The starting design was a 66-residue minibinder of two helices, both lying across the strands of a LytR/AlgR family response regulator from Myxococcota.

Target sequence: MDASSRTLTHRGISRAEPPPPSRPLERLVIREVGRVLFVPVSEVDWLEAQDDYVQVHAGRSTYLLRQSLRELEARLDPHHFMRIHRSTIINVQRLREMRPLFHGEYQVFLCDGTSLKLSRGYRDRARSLMEWA

Starting binder: NRYYNRIIRILQRIKRYIRAKIAELAALGTEAARRAQAILRRIKRIVTKLLIKVMKARQQQRRRQQ

Folding the sequences together gives this model.
């Protein structure tokens, strides 16, 4: 199901995004019933979209954030966060290993052992990761 | 509440297991492996929906205890 949506919506991968704000987001504001949590983006390992929520993975903690990955991608520092799948943004400093898969995809392993997929449509954005020393 | 936290931990463990299994299957490239991945992704979606509901229920109970 996830892979087929990429082939139908090339327009969904846009390089003509508005420029990021002059100052990238430094913390996530998690609004829960009865409290507001502030999570520094430096503590975030990766972000996972599901329905109307983004799950924020930070160490052993997981939080719920009501925003879209598109909005988060636009506000996060692109030197530190990379969208690798329609449902996934990673903190590039947590990247340990990439293994090629079939059809231009990659398996992505984070330092904590989390295994994720970089889909073919995001390969060009991730190319700079493989070119850095 | 202690019960919500236990349920959340169980569901997170299930998700981690499913993610790892999908990764193992992704390397095989066979039709059987692709079918298994699709099934596991559907199960993972169901588990994630339940996890979100339980996390929200925990937030509501925490508020009432104040």
């Amino acid at each position: 199901m996830d892979a087929s949506s990429r082939t139908l919506t090339h327009r969904g991968i846009s390089r003509a995004e508005p420029p990021p704000p002059s100052r990238p987001l430094e913390r996530l504001v998690i609004r829960e019933v009865g409290r507001v949590l502030f999570v520094p983006v430096s503590e975030v390992d990766w972000l996972e979209a599901q329905d109307d929520y983004v799950q924020v993975h930070a160490g052993r903690s997981t939080y719920l954030l009501r925003q879209s990955l598109r909005e988060l991608e636009a506000r996060l520092d692109p030197h530190h966060f990379m969208r690798i799948h329609r449902s996934t943004i990673i903190n590039v400093q947590r990247l340990r290993e990439m293994r090629p898969l079939f059809h231009g995809e990659y398996q992505v392993f984070l330092c904590d052992g989390t295994s994720l997929k970089l889909s073919r449509g995001y390969r060009d954005r991730a190319r700079s990761l493989m070119e850095w020393a | 509440n202690r019960y919500y936290n236990r349920i959340i931990r169980i569901l997170q463990r299930i998700k981690r297991y499913i993610r790892a299994k999908i990764a193992e299957l992704a390397a095989l490239g066979t039709e059987a492996a692709r079918r298994a991945q699709a099934i596991l992704r559907r199960i993972k979606r169901i588990v994630t929906k339940l996890l979100i509901k339980v996390m929200k229920a925990r937030q509501q109970q925490r508020r009432r205890q104040q």

Nothing here was measured: every structure and every effect on binding is a computed prediction.

On the binder's first helix, K15 and R19 formed salt bridges with target E48, and R19 also leaned on target W46. On the second, I52 and M55 covered a patch around target Y53, Y63 and L64, while the helix's far end reached target E32 and V33. Each new design was built on the current lead, initially this one.

The predicted effect of R45→S/M55→I/K56→E on binding was strongly detrimental. Methionine had spanned target T62, Y63 and L64, whereas isoleucine reached only L64. Glutamate kept a hydrogen bond to target Y53 but no longer lay against it, and position 45 stayed peripheral. Thinner coverage of this patch may have contributed.

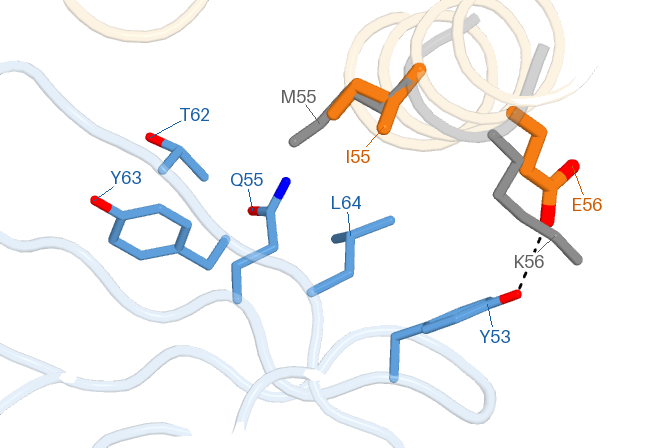
M55→I and K56→E near target Y53, T62, Y63 and L64, with old side chains gray, new ones orange and target residues blue. Each close-up shows one of several predicted models, with close polar atoms joined by dashes; the text follows the consensus of the predictions, so the two can differ.

Predicted binding after E24→H/L28→T/G29→Y deteriorated. The loop tyrosine settled against target F102, threonine lost leucine's faint touch there, and position 24 still only grazed target Q107. Binder A26 left target L101, and new packing elsewhere on the first helix apparently did not compensate.

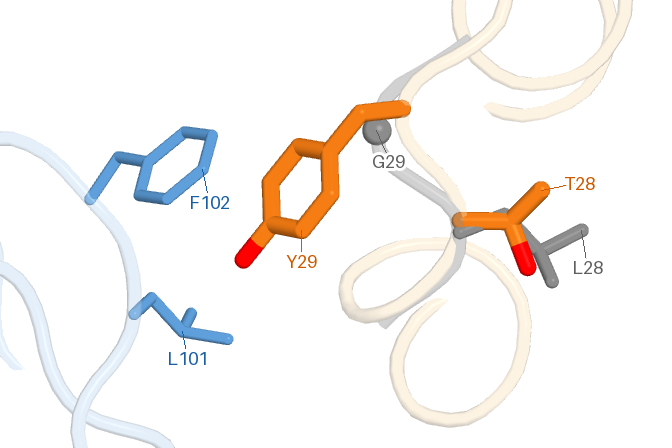
G29→Y and L28→T beside target L101 and F102.

The binder bearing Y3→I/A23→L was predicted to outperform the current lead, and replaced it. Alanine had offered a backbone hydrogen bond to target Q107, while leucine nestled among target Q107, S115, L116 and K117. Binder K49 also gained a salt bridge to target D51, and Q59 a hydrogen bond to the backbone of target V33. Position 3 made no lasting contact, so leucine filling spare room is the likelier explanation, though it was not tested alone.

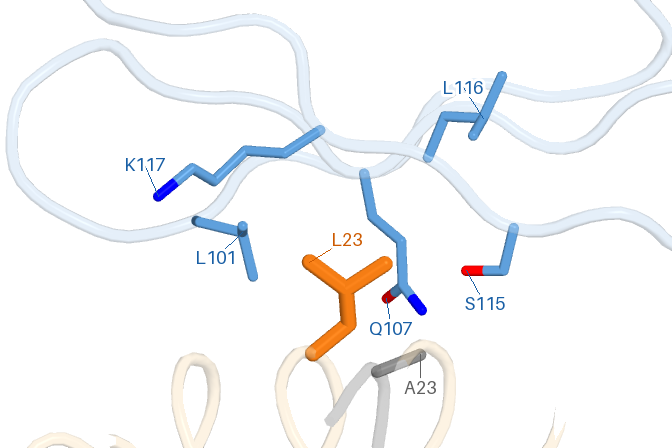
A23→L among target Q107, S115, L116 and K117.

The modelled effect of Q12→E/L23→A/M55→L was severely detrimental, leaving no reliable binding position. The substitutions removed the newly packed leucine, reshaped the side chain over target Y63 and L64, and put a charge where glutamine had hydrogen-bonded to target T62. Any of these could have mattered.

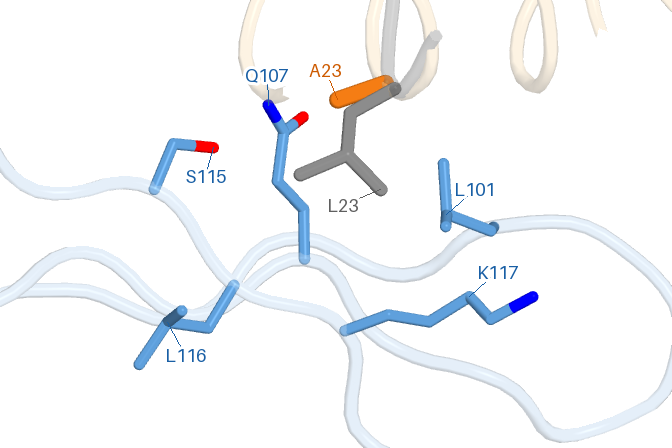
L23→A, laid onto the earlier design's pose, near target Q107, S115, L116 and K117.

Computed binding after R19→K/R45→M/R63→K deteriorated sharply, and the binder could not be placed with confidence. R45 had only brushed target Q50, and R63 had rested on target V33. Lysine at 19 keeps the charge but lacks arginine's broad, flat tip, which may be needed to engage target W46 and E48 together.

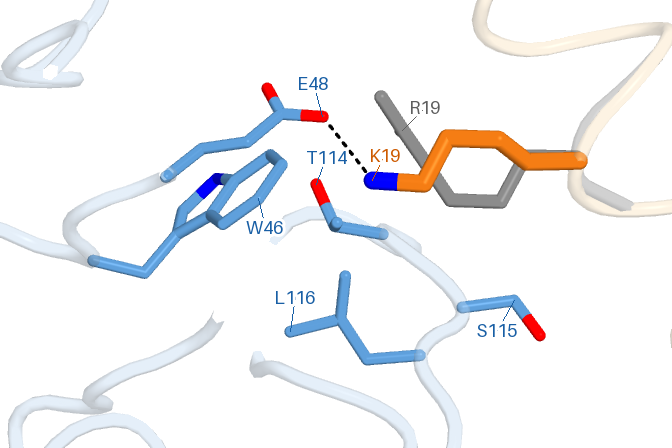
R19→K beside target W46 and E48.

The binder bearing R19→Q/L23→A/A27→E fell far below the current lead in the prediction. Glutamine gave up target W46 and E48 for a backbone hydrogen bond to target S115, and alanine retained only target Q107. A new salt bridge from E27 to target R99 seemingly could not make up for two weakened anchors.

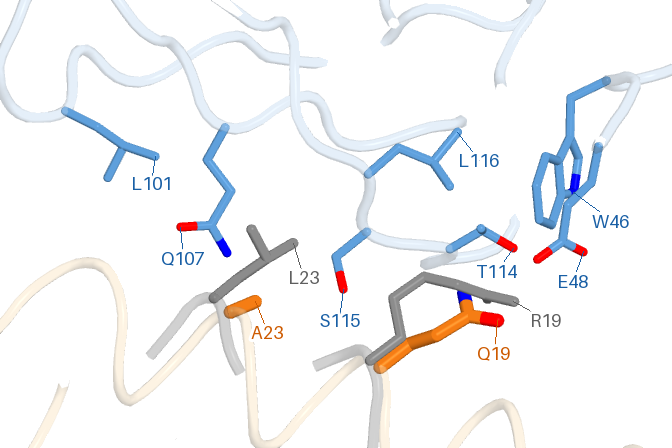
R19→Q and L23→A with target W46, E48, Q107 and S115.

The effect of A26→M/Q60→N/R63→W was predicted to be very unfavorable. Methionine reached target K117, but tryptophan lost hold of target V33, and position 60 remained marginal. Hydrogen bonds from binder K15 to target Q55 and from binder Q59 to target V33 also vanished, suggesting that the added bulk disturbed the wider fit.

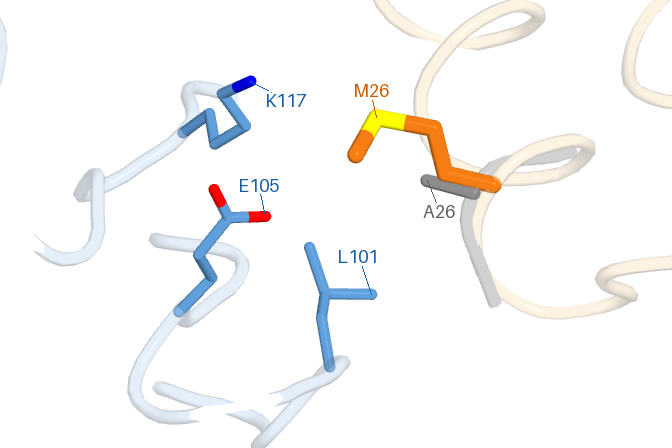
A26→M near target L101, E105 and K117.

Expected binding after K15→Y/A27→F/R62→E worsened greatly, with no dependable arrangement of the complex. Tyrosine cannot replace lysine's salt bridge to target E48, and glutamate at 62 would face the like-charged target E32. Both are plausible causes, as is the larger side chain at 27.

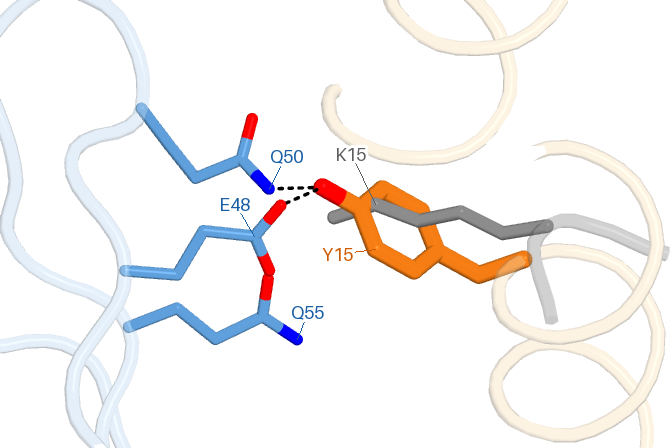
K15→Y beside target E48, Q50 and Q55.

The binder bearing A38→R/I46→G/K56→L outperformed the current lead in modelled binding, and all three substitutions were carried forward. Lysine had lain against target Y53 alone, while leucine touched both Y53 and L64. A nonpolar side chain plausibly suits this greasy patch, although positions 38 and 46, with no stable target contact, could have acted indirectly.

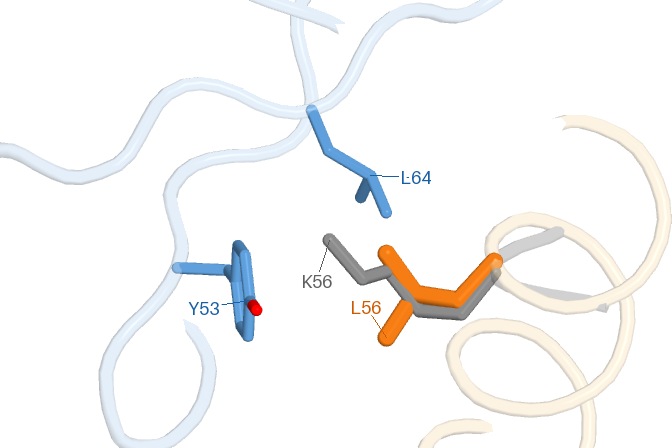
K56→L against target Y53 and L64.

The computed effect of A20→V/L51→P/I52→R was heavily detrimental, and no trustworthy binding position emerged. A20 and L51 had hardly met the target, but proline tends to break a helix. Arginine also put a long, charged side chain where isoleucine had fitted among target Q50, Y53 and L64.

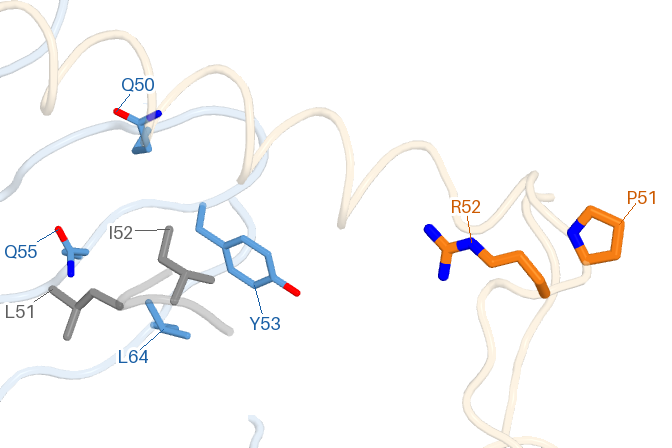
I52→R and L51→P, laid onto the earlier design's pose, near target Q50, Y53, Q55 and L64.

Predicted binding after L23→V/A26→E/L56→M dropped steeply. Methionine preserved the contacts with target Y53 and L64. Glutamate met target L101 and formed a salt bridge with target K117, but sat near the negative target E105. Valine, like alanine earlier, reached only target Q107, again suggesting that position 23 needs leucine's length.

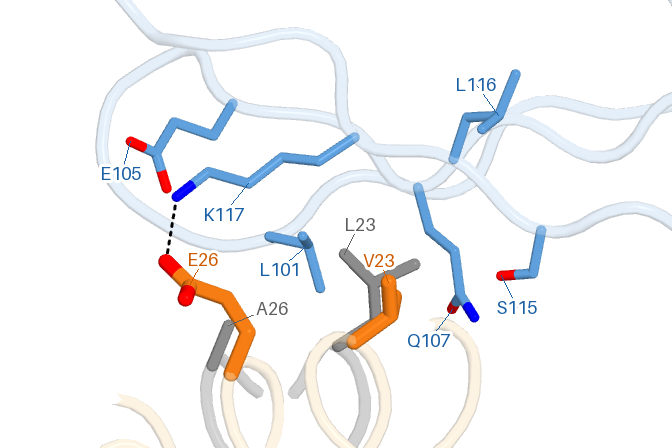
L23→V and A26→E near target L101, E105, Q107 and K117.

The binder bearing G29→V/Q66→S was predicted to underperform the current lead by a wide margin, with no convincing placement on the target. The original residues had only skimmed target F102 and G34, respectively, so the contacts do not explain this result.

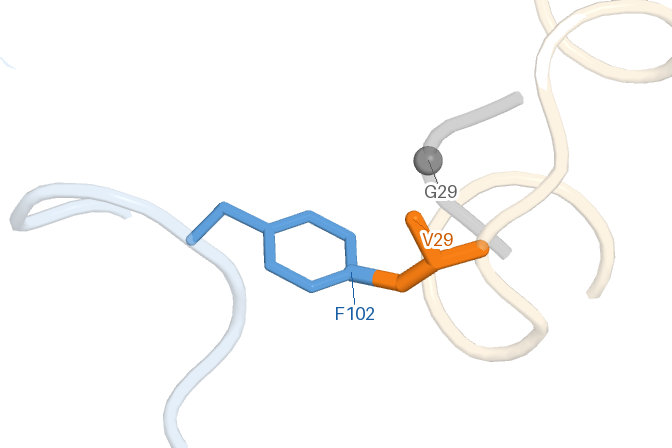
G29→V beside target F102.

The predicted effect of Q12→V/T48→S/R63→A was favorable, and this design became the current lead. Serine kept threonine's packing against target Q50 and added a hydrogen bond, a natural match for that amide. Alanine still touched target V33, and binder R62 gained packing against target R35. Valine gave up the hydrogen bond to target T62, which thus appeared dispensable. No substitution can be credited alone.

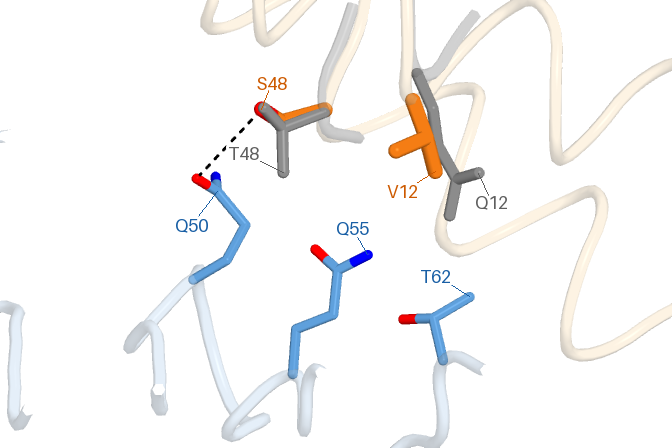
T48→S and Q12→V with target Q50, Q55 and T62.

Modelled binding after S48→L/R62→W deteriorated. Leucine stayed against target Q50 but lost the hydrogen bond, while tryptophan lay on target G34 and R35 without the salt bridge to target E32. Trading polar pairings for bulk may have been the cost, despite extra contacts from binder R19.

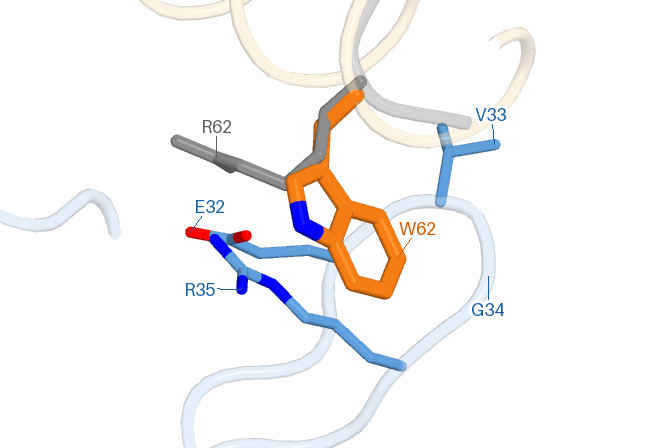
R62→W near target E32, V33, G34 and R35.

The binder bearing M55→Q/Q59→A/R62→F was predicted to perform like the current lead, which stayed in place. The new glutamine left target T62 and Y63 but kept L64 and hydrogen-bonded to the target's own Q55. Alanine lost the hydrogen bond to target V33. Phenylalanine gave up the salt bridge to target E32 but rested on target R35 without charge repulsion. Gains and losses may have cancelled.

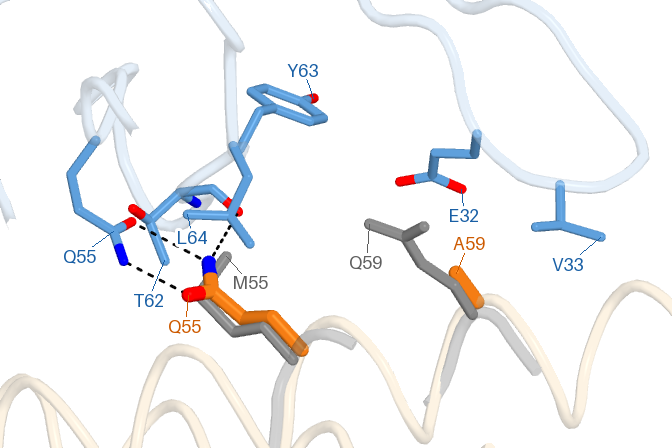
Binder M55→Q and Q59→A with target E32, V33, Q55, T62, Y63 and L64.

The computed effect of R16→Y/M55→V/L56→F was strongly detrimental. Tyrosine gained packing against target T114, and phenylalanine kept target Y53 and L64, but valine held only L64. Like isoleucine earlier, it lost target T62 and Y63 without glutamine's compensating hydrogen bond, a possible reason for the decline.

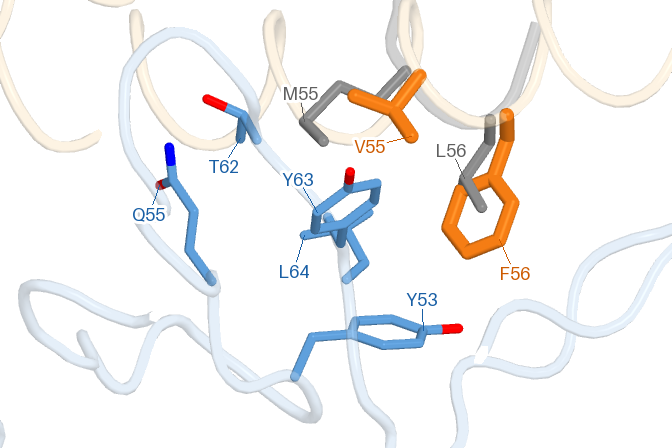
M55→V and L56→F near target Y53, T62, Y63 and L64.

The best design overall therefore combined Y3→I/A23→L, A38→R/I46→G/K56→L and Q12→V/T48→S/R63→A. Its predicted binding was far better than the starting design's, and its interface was modelled with confidence.

Final binder: NRIYNRIIRILVRIKRYIRAKILELAALGTEAARRAQRILRRIKRGVSKLLIKVMLARQQQRARQQ

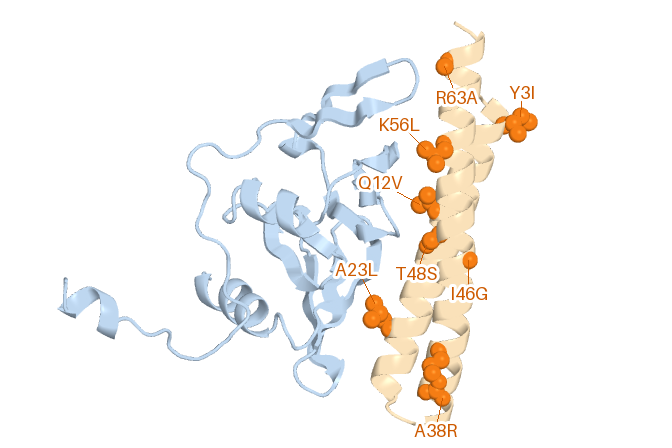
The whole final complex, with the target pale blue, the binder pale orange and side chains that differ from the start as orange spheres.

The predictions favor a binder anchored through both helices, though substitutions always came in groups, so each position's role is inferred. On the first helix, they favor lysine at 15 and arginine at 19 facing target E48, with the arginine also covering target W46. Leucine at 23 fills the space among target Q107, S115, L116 and K117.

On the second helix, they favor nonpolar I52, M55 and L56 over the patch around target Y53 and L64, with glutamine a possible alternative at 55. Beside these belong a small hydrogen-bonding residue at 48 for target Q50, and positive side chains at 45 and 49 for target D51. The far end looks more forgiving, since alanine served at 63 and the salt bridge from 62 was not always needed.

The changes to avoid are those that accompanied large predicted losses: shrinking position 23, replacing K15 or R19, placing a branched side chain at 55, putting proline or a charge into the second helix's nonpolar stretch, and swapping the loop's G29 for valine.